A residue-by-residue walk through a designed minibinder for a Brevibacterium DNA methyltransferase

The target was a DNA methyltransferase from Brevibacterium, and the sequence used may be only one domain of it. Everything said here about structure, contacts and binding was computed, and none of it was measured.

Target sequence: MLDSRSAQDGVEQMDEVVVERVLRIVALVPEGRVVAYGTVGLVASCSARYVGRVMKEFGSNVTWWRVVNAAGVLPEALLPTAREHWEDEGTTHTHEKVSKSAFVDIDDLEELWRTPECLMSIPPANEGRASHKLSPGTTLTPPDSA

The site combined helical residues E16, V17, V19, E20, L23, R24, A27, E57, F58 and N61 with loop residues V62, T63, L119 and M120. It was therefore largely greasy, with acidic E16 and E20, basic R24 and polar N61 set among the hydrophobic side chains.

The binder was a minibinder of 68 residues.

Starting binder sequence: NREILEKMLRILQRSRLNKEELKTIFRKLIEISGDDADIAKAFANAEKYSPRILRFILEYFIRRLLRR

This is the structural model for those sequences.
Amino acid sequence: MLDSRSAQDGVEQMDEVVVERVLRIVALVPEGRVVAYGTVGLVASCSARYVGRVMKEFGSNVTWWRVVNAAGVLPEALLPTAREHWEDEGTTHTHEKVSKSAFVDIDDLEELWRTPECLMSIPPANEGRASHKLSPGTTLTPPDSA
Amino acid sequence: NREILEKMLRILQRSRLNKEELKTIFRKLIEISGDDADIAKAFANAEKYSPRILRFILEYFIRRLLRR
Repeated sequence: MLDSRSAQDGVEQMDEVVVERVLRIVALVPEGRVVAYGTVGLVASCSARYVGRVMKEFGSNVTWWRVVNAAGVLPEALLPTAREHWEDEGTTHTHEKVSKSAFVDIDDLEELWRTPECLMSIPPANEGRASHKLSPGTTLTPPDSA
Repeated sequence: NREILEKMLRILQRSRLNKEELKTIFRKLIEISGDDADIAKAFANAEKYSPRILRFILEYFIRRLLRR
């Protein structure tokens, strides 16, 4: 009788695939801009609350100061450090919150996400494609099929 | 150091590395970055993360260094 209710029924779980999607989306937020938890969640297909948990667990490794609540605020303990980042990046903010003008809205974030990661800003280039029979793929070579 | 960073990124994108291999790349990244505190802090937490998440974190830091 058990049936397929294995999905999360609104209870958030730490699914590594979703965690990676959230972190990748956050990494797309440009310098000087910020994004609301809920906006990230819409693009990642998870709740704003789940995004908040991802940021608490993994966010210290990435641009956590670019993810704020809808009012432009971060937890108080983070504000001093976040302000340094905001000043460094030219993010428009008042003393305690980021200005609405700096927010990336859902349309902008979806456009960033839809852009093929281009692999991306990094030129995959053809660095010495001529000698490519040796070096690359030394050990951990999944073949690069065409 | 740009060439090394770009090579690291290609290896990460082309290969399935286990956690020990990812940690090795992480240590090299710390050295290249001049002992960047954020990268070192991320490495200190590496045991808690799966290879999937570690790979993303490595790619993230490599891209940040390439922007400098």

Most of its modelled contacts came from helix 4. There, R52 lay against the target's E16, V17 and E20 and formed a salt bridge with E20, while E59 formed another with R24. I53 sat against V19, E20 and F58; F56 against E20, L23, R24 and V62; I57 against N61; and Y60 against A27, V62 and T63. In the loop before that helix, Y49 covered F58 and hydrogen-bonded to N61, and S50 hydrogen-bonded to E16. This design was the first baseline. Each mutant below was compared with the current baseline and replaced it only if it ranked higher.

The first mutant carried two substitutions, A42P in helix 3 and F56L in helix 4. A42 had only grazed the target's N61, whereas F56 had been in contact with E20, L23, R24 and V62. The mutant ranked far lower, and the baseline stayed. The model gave no trustworthy placement for the pair, so the new contacts could not be read. Proline fits poorly inside a helix, which may have contributed, but the two changes were not separated.

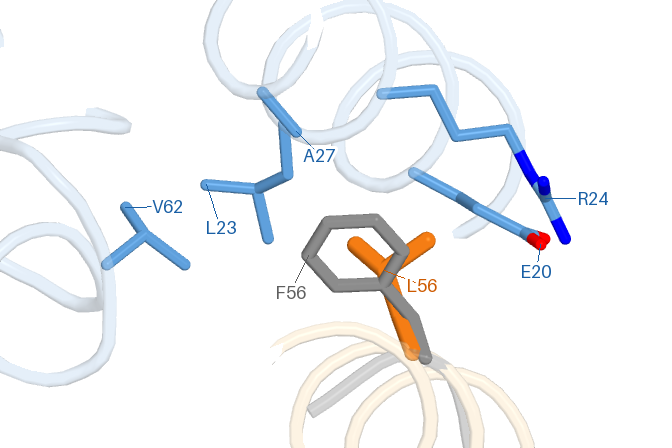
Close-up of F56L, with the old side chain in gray, the new one in orange and target residues E20, L23, R24, A27 and V62 in blue. Only one of the repeated predictions is pictured each time, with dashes for its possible hydrogen bonds; the text goes by what most predictions agree on, which may be fewer bonds.

The next mutant combined Y49N in the loop with Y60W in helix 4. Y49 had covered F58 and hydrogen-bonded to N61, and Y60 had rested on A27, V62 and T63. Predicted affinity decreased, so the baseline was kept. N49 made only slight contact with F58, while W60 held V62 and T63 but not A27. The likely reason is lost contact area, since asparagine is small and polar beside a phenylalanine, though the share of each substitution is unknown.

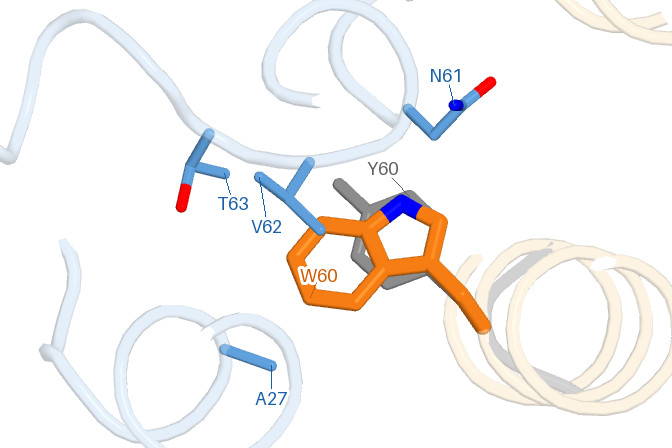
Close-up of Y60W, with target residues A27, N61, V62 and T63.

R64Y changed a helix 4 residue that had no lasting contact with the target. The mutant ranked lower and was not carried forward. Y64 made no lasting contact either, and the binder's pose shifted. The contacts do not explain the drop.

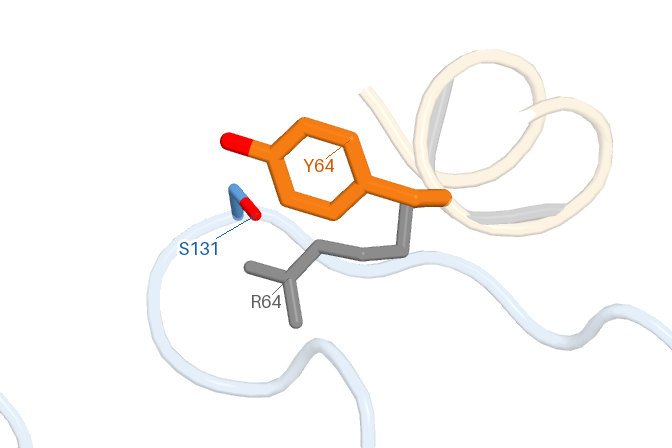
Close-up of R64Y, with target residue S131.

F61L and R63I were then made together near the end of helix 4. F61 had just brushed N61 of the target, and R63 had touched nothing consistently. This mutant ranked higher and became the new baseline. L61 lost the faint contact with N61, but I63 now lay against L119 and M120. A greasy side chain suits those two hydrophobic residues, which probably helped, although the pair was not tested apart.

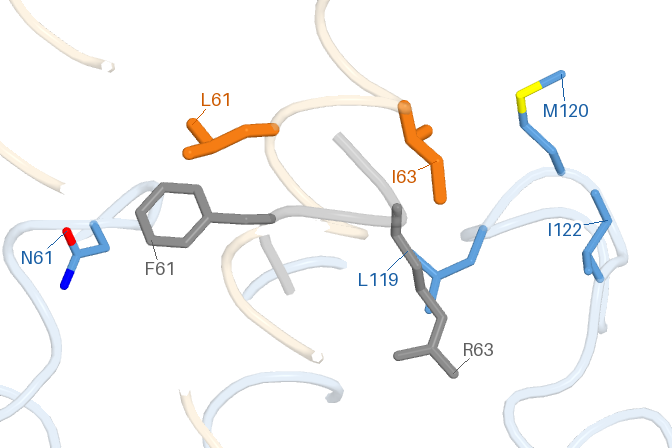
Close-up of R63I and F61L, with target residues N61, L119, M120 and I122.

N45E in helix 3 was paired with I63M in helix 4. N45 had lightly touched the target's S60, and I63 had held the new contact with L119 and M120. Predicted affinity decreased, and the baseline was unchanged. E45 lightly touched S60 and N61, while M63 kept neither of the contacts made by isoleucine. Losing that hydrophobic contact is a plausible cause, but E45 may have contributed.

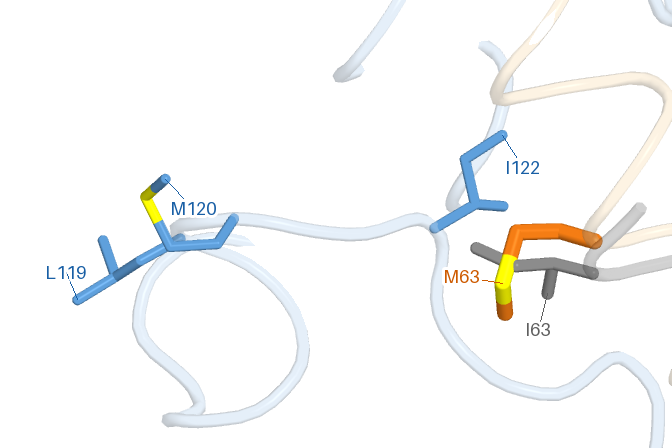
Close-up of I63M, with target residues L119, M120 and I122.

S15A, in the loop after helix 1, came with R55Y in helix 4. Neither S15 nor R55 had a lasting contact with the target. The mutant ranked lower, leaving the baseline in place. A15 and Y55 stayed without contacts, and the pose moved enough for the binder's E59 to gain contact with M120. That gain did not raise the ranking, and nothing in the contacts accounts for the loss.

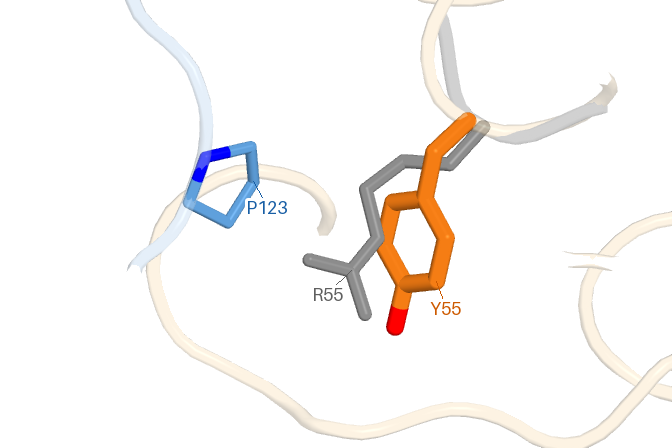
Close-up of R55Y, with target residue P123.

F56D and Y60V altered two central residues of helix 4 at once. In the baseline, F56 met L23, R24 and V62, and Y60 met A27 and V62. Predicted affinity decreased by a large margin, and the baseline stayed. The complex could not be placed reliably. An acidic residue is a poor match for the hydrophobic L23 and V62, which may be part of the reason, but V60 changed at the same time.

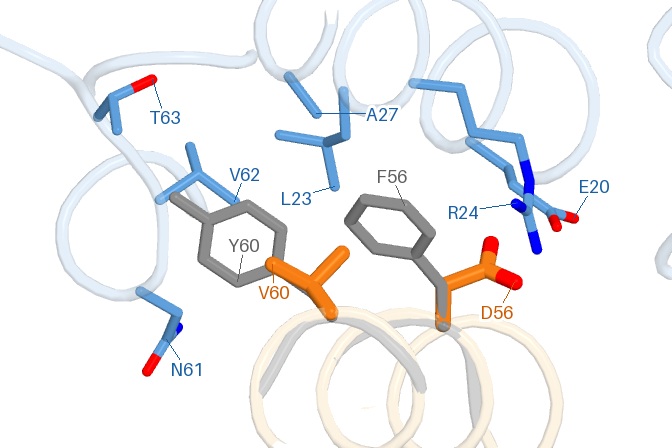
Close-up of F56D and Y60V, with target residues E20, L23, R24, A27, N61, V62 and T63.

Y60I was a single substitution at the position that touched A27 and V62. The mutant ranked far lower and was set aside. Again the model offered no dependable pose. Because isoleucine is also hydrophobic, greasiness alone seems not to have been enough here; the larger aromatic ring of tyrosine probably mattered.

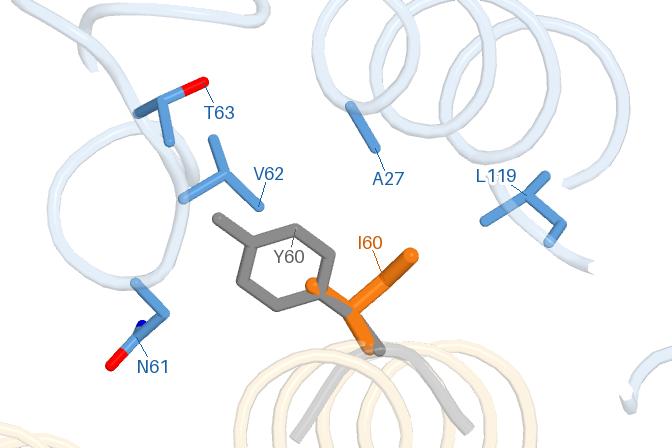
Close-up of Y60I, with target residues A27, N61, V62, T63 and L119.

R16K, in the loop after helix 1, was joined by F56G in helix 4. R16 had no lasting contact, while F56 still rested on L23, R24 and V62. The mutant ranked far lower, so the baseline held. No reliable pose came out of the modelling. Glycine has no side chain with which to fill the space of a phenylalanine, and that is the likelier source of the loss, though R16K was not tested alone.

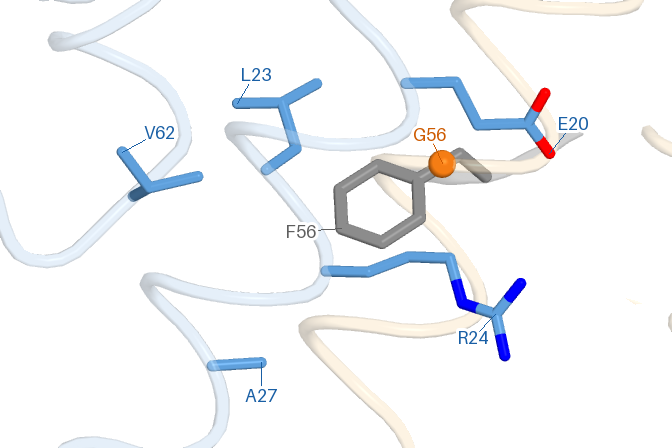
Close-up of F56G, with target residues E20, L23, R24, A27 and V62.

Q13L in helix 1 and L61N in helix 4 were introduced together. Neither Q13 nor L61 had a lasting contact with the target. Predicted affinity increased by a large margin, and this mutant became the baseline. Yet L13 and N61 of the binder made no lasting contacts either; only a shift in pose was seen. The contacts leave the gain unexplained, and it cannot be assigned to either substitution.

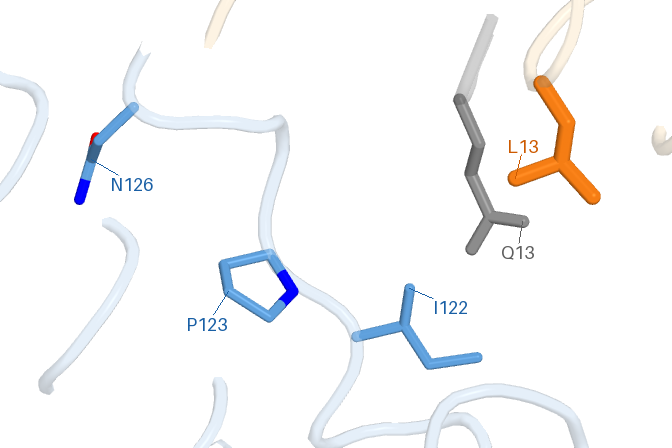
Close-up of Q13L, with target residues I122, P123 and N126.

I53F and E59N both fell in helix 4. I53 had sat against V19, E20 and F58, and E59 had formed the salt bridge with R24. The mutant ranked far lower, and the baseline was retained. The model found no placement worth trusting. Asparagine carries no charge and so cannot replace the salt bridge, which may have hurt, but the effect of the bulkier F53 could not be told apart from it.

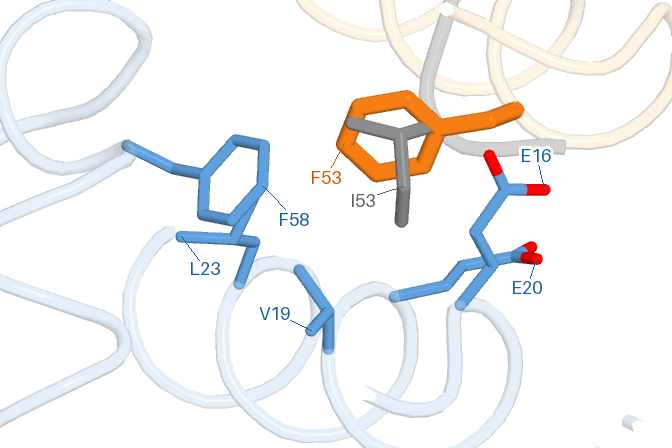
Close-up of I53F, with target residues E16, V19, E20, L23 and F58.

N45Q in helix 3 was combined with Y49F in the loop. N45 no longer had a lasting contact, while Y49 covered F58 and hydrogen-bonded to N61. The mutant ranked about level with the baseline, which stayed. Q45 brushed N61, and F49 kept its place on F58 without the hydrogen bond. Elsewhere, Y60 gained T63 and F56 lost V62. The retained aromatic contact with F58 may explain why so little changed.

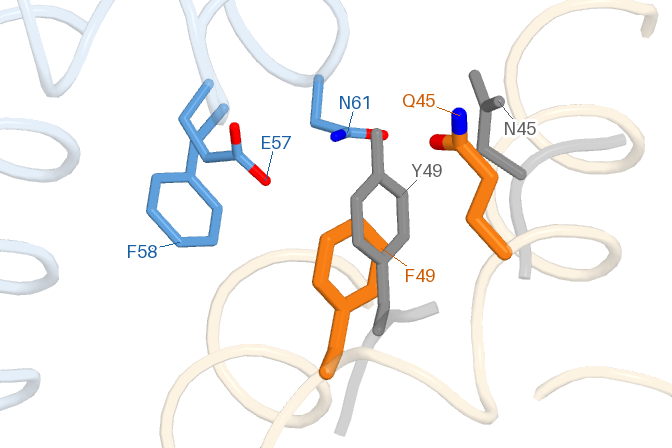
Close-up of Y49F and N45Q, with target residues E57, F58 and N61.

R67N lay near the end of helix 4, where R67 had no lasting contact with the target. Predicted affinity was essentially unchanged, and the substitution was not kept. N67 made no lasting contact, and the pose shifted. With no contact before or after, a neutral result is unsurprising.

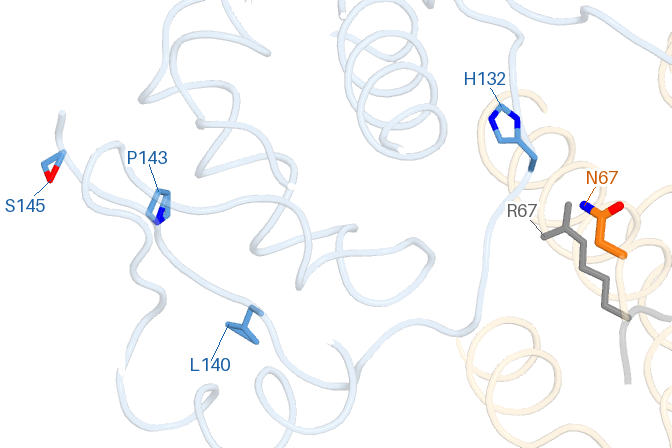
Close-up of R67N, with target residues H132, L140, P143 and S145.

A42S replaced a helix 3 alanine that had made only slight contact with N61 of the target. The mutant ranked higher and became the baseline. S42 hydrogen-bonded to N61, and F56 regained its contact with E20 as the pose shifted. The likely reason is a match of polarity: serine can hydrogen-bond through its side chain and alanine cannot.

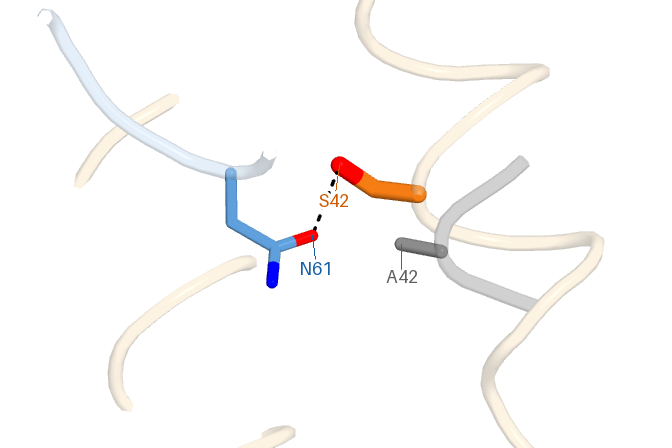
Close-up of A42S, with target residue N61.

Y60K put a charged residue where Y60 had rested on A27 and V62. Predicted affinity decreased by a large margin, and the baseline did not change. K60 stayed against V62 but lost A27, and I63 lost its contact with L119. A positive charge beside these hydrophobic residues was probably unfavorable.

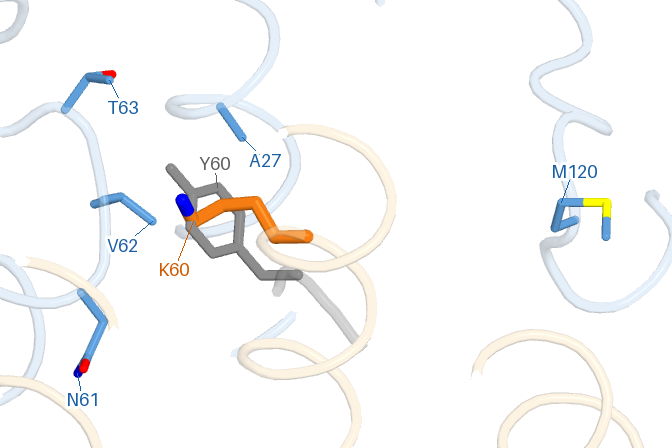
Close-up of Y60K, with target residues A27, N61, V62, T63 and M120.

E6Q removed a negative charge from helix 1, at a position with no lasting contact. The mutant ranked about the same, so the baseline was kept. Q6 was equally free of the target, and the pose shifted. The charge at this position seems to have mattered little.

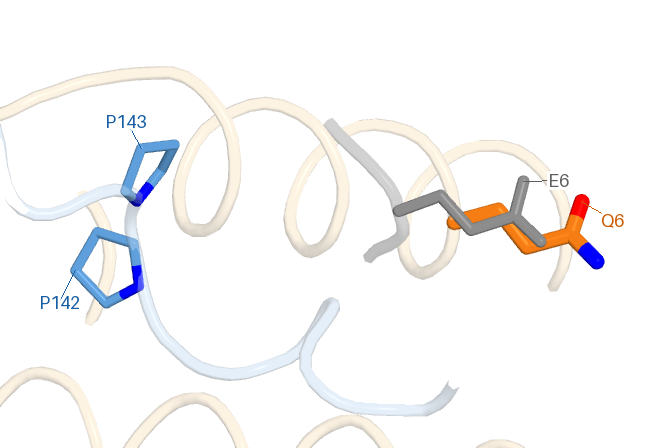
Close-up of E6Q, with target residues P142 and P143.

S42T in helix 3 was made with I63R in helix 4. S42 had hydrogen-bonded to N61, and I63 had lain against L119. The mutant ranked lower and was not adopted. T42 preserved the hydrogen bond to N61. R63 still lay against L119, and its side chain also hydrogen-bonded to that residue's backbone. The extra bond evidently did not compensate; placing a charge beside a hydrophobic leucine may have been costly, though S42T could have played a part.

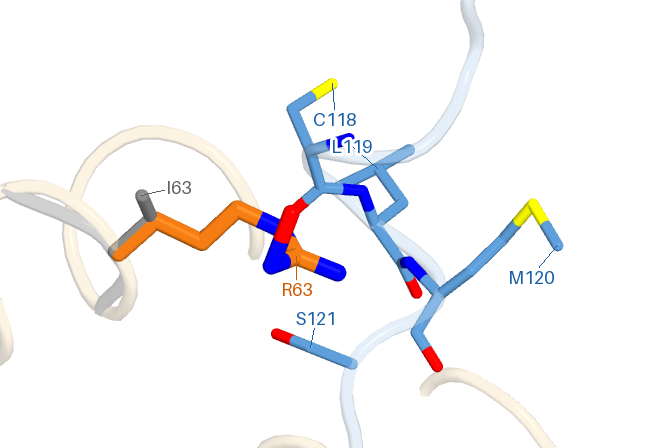
Close-up of I63R, with target residues C118, L119, M120 and S121.

Y49W enlarged the loop aromatic that covered F58 and N61 and hydrogen-bonded to N61. Predicted affinity decreased, and the baseline remained. W49 kept both packing contacts but not the hydrogen bond. I63 also lost L119, and R55 no longer sat near the like-charged R24. Tryptophan's greater bulk may have disturbed the fit; the missing hydrogen bond alone is a weaker explanation, because F49 had lacked it too.

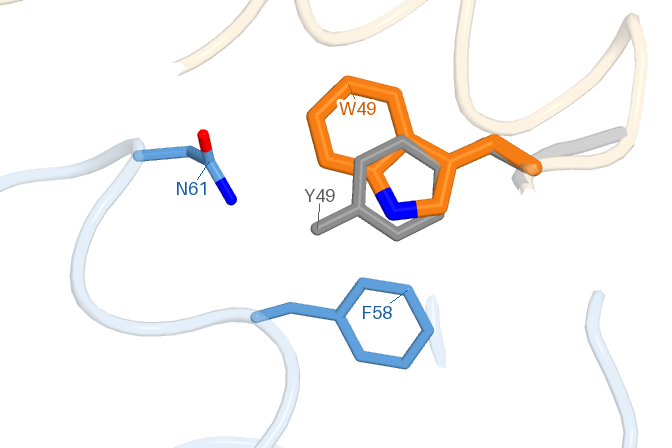
Close-up of Y49W, with target residues F58 and N61.

Y49H and Y60Q changed both tyrosines. Y49 had covered F58 and N61 with a hydrogen bond to N61, and Y60 had rested on A27 and V62. The mutant ranked far lower, and the baseline stood. H49 kept only F58, Q60 made faint contact with A27 and N61, and F56 lost E20. Glutamine is polar and lacks an aromatic ring, so it probably covered the hydrophobic surface poorly, but the two substitutions were not separated.

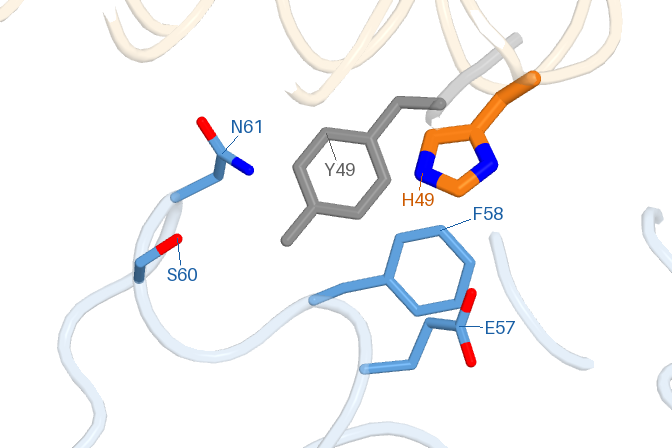
Close-up of Y49H, with target residues E57, F58, S60 and N61.

The best design overall was the A42S mutant. It differed from the starting binder by Q13L, A42S, F61N and R63I, and it ranked far higher than that starting point, with a confidently modelled interface.

Final binder sequence: NREILEKMLRILLRSRLNKEELKTIFRKLIEISGDDADIAKSFANAEKYSPRILRFILEYNIIRLLRR

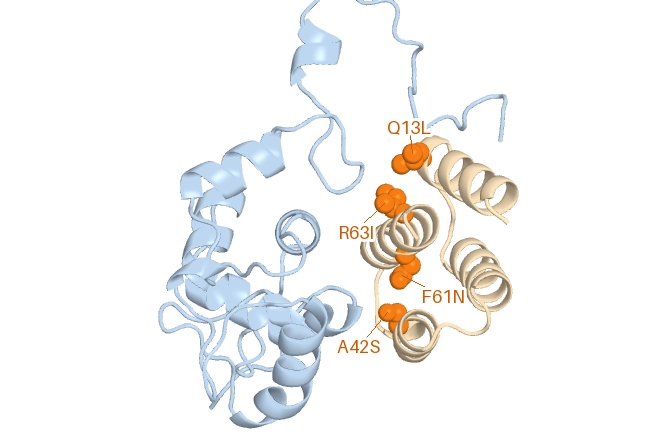
The whole final complex, with the target in pale blue, the binder in pale orange and the side chains that differ from the start as orange spheres.

For this target, the predictions favored a binder whose fourth helix carried most of the interface. Position 60 gave the clearest lesson. Tyrosine covered A27 and V62, and isoleucine or lysine, each tested alone, ranked far lower. Tryptophan, valine and glutamine ranked lower as well, but always beside another substitution. Position 56 appeared to want a large aromatic side chain against L23, R24 and V62: leucine, aspartate and glycine all fared very badly, though each had a partner change.

At position 49, the predictions favored a ring of moderate size over F58. Phenylalanine was about as good as tyrosine even without the hydrogen bond to N61, with N45Q also present, while tryptophan ranked lower on its own. Position 42 favored a small polar residue that could hydrogen-bond to N61, and serine did better than alanine. Position 63 favored isoleucine near L119; methionine and arginine ranked lower there, but both came with other changes.

The charged pairs, R52 with E20 and E59 with R24, were sensible features to keep, as was I53 against V19 and F58. The evidence for them is thinner, since R52 was never varied and I53 and E59 were changed only together. What to avoid, on these predictions, is charge or lost bulk at positions 56 and 60. Caution is also due away from the interface: R64Y ranked lower and Q13L with L61N ranked far higher, all without lasting contacts to explain why.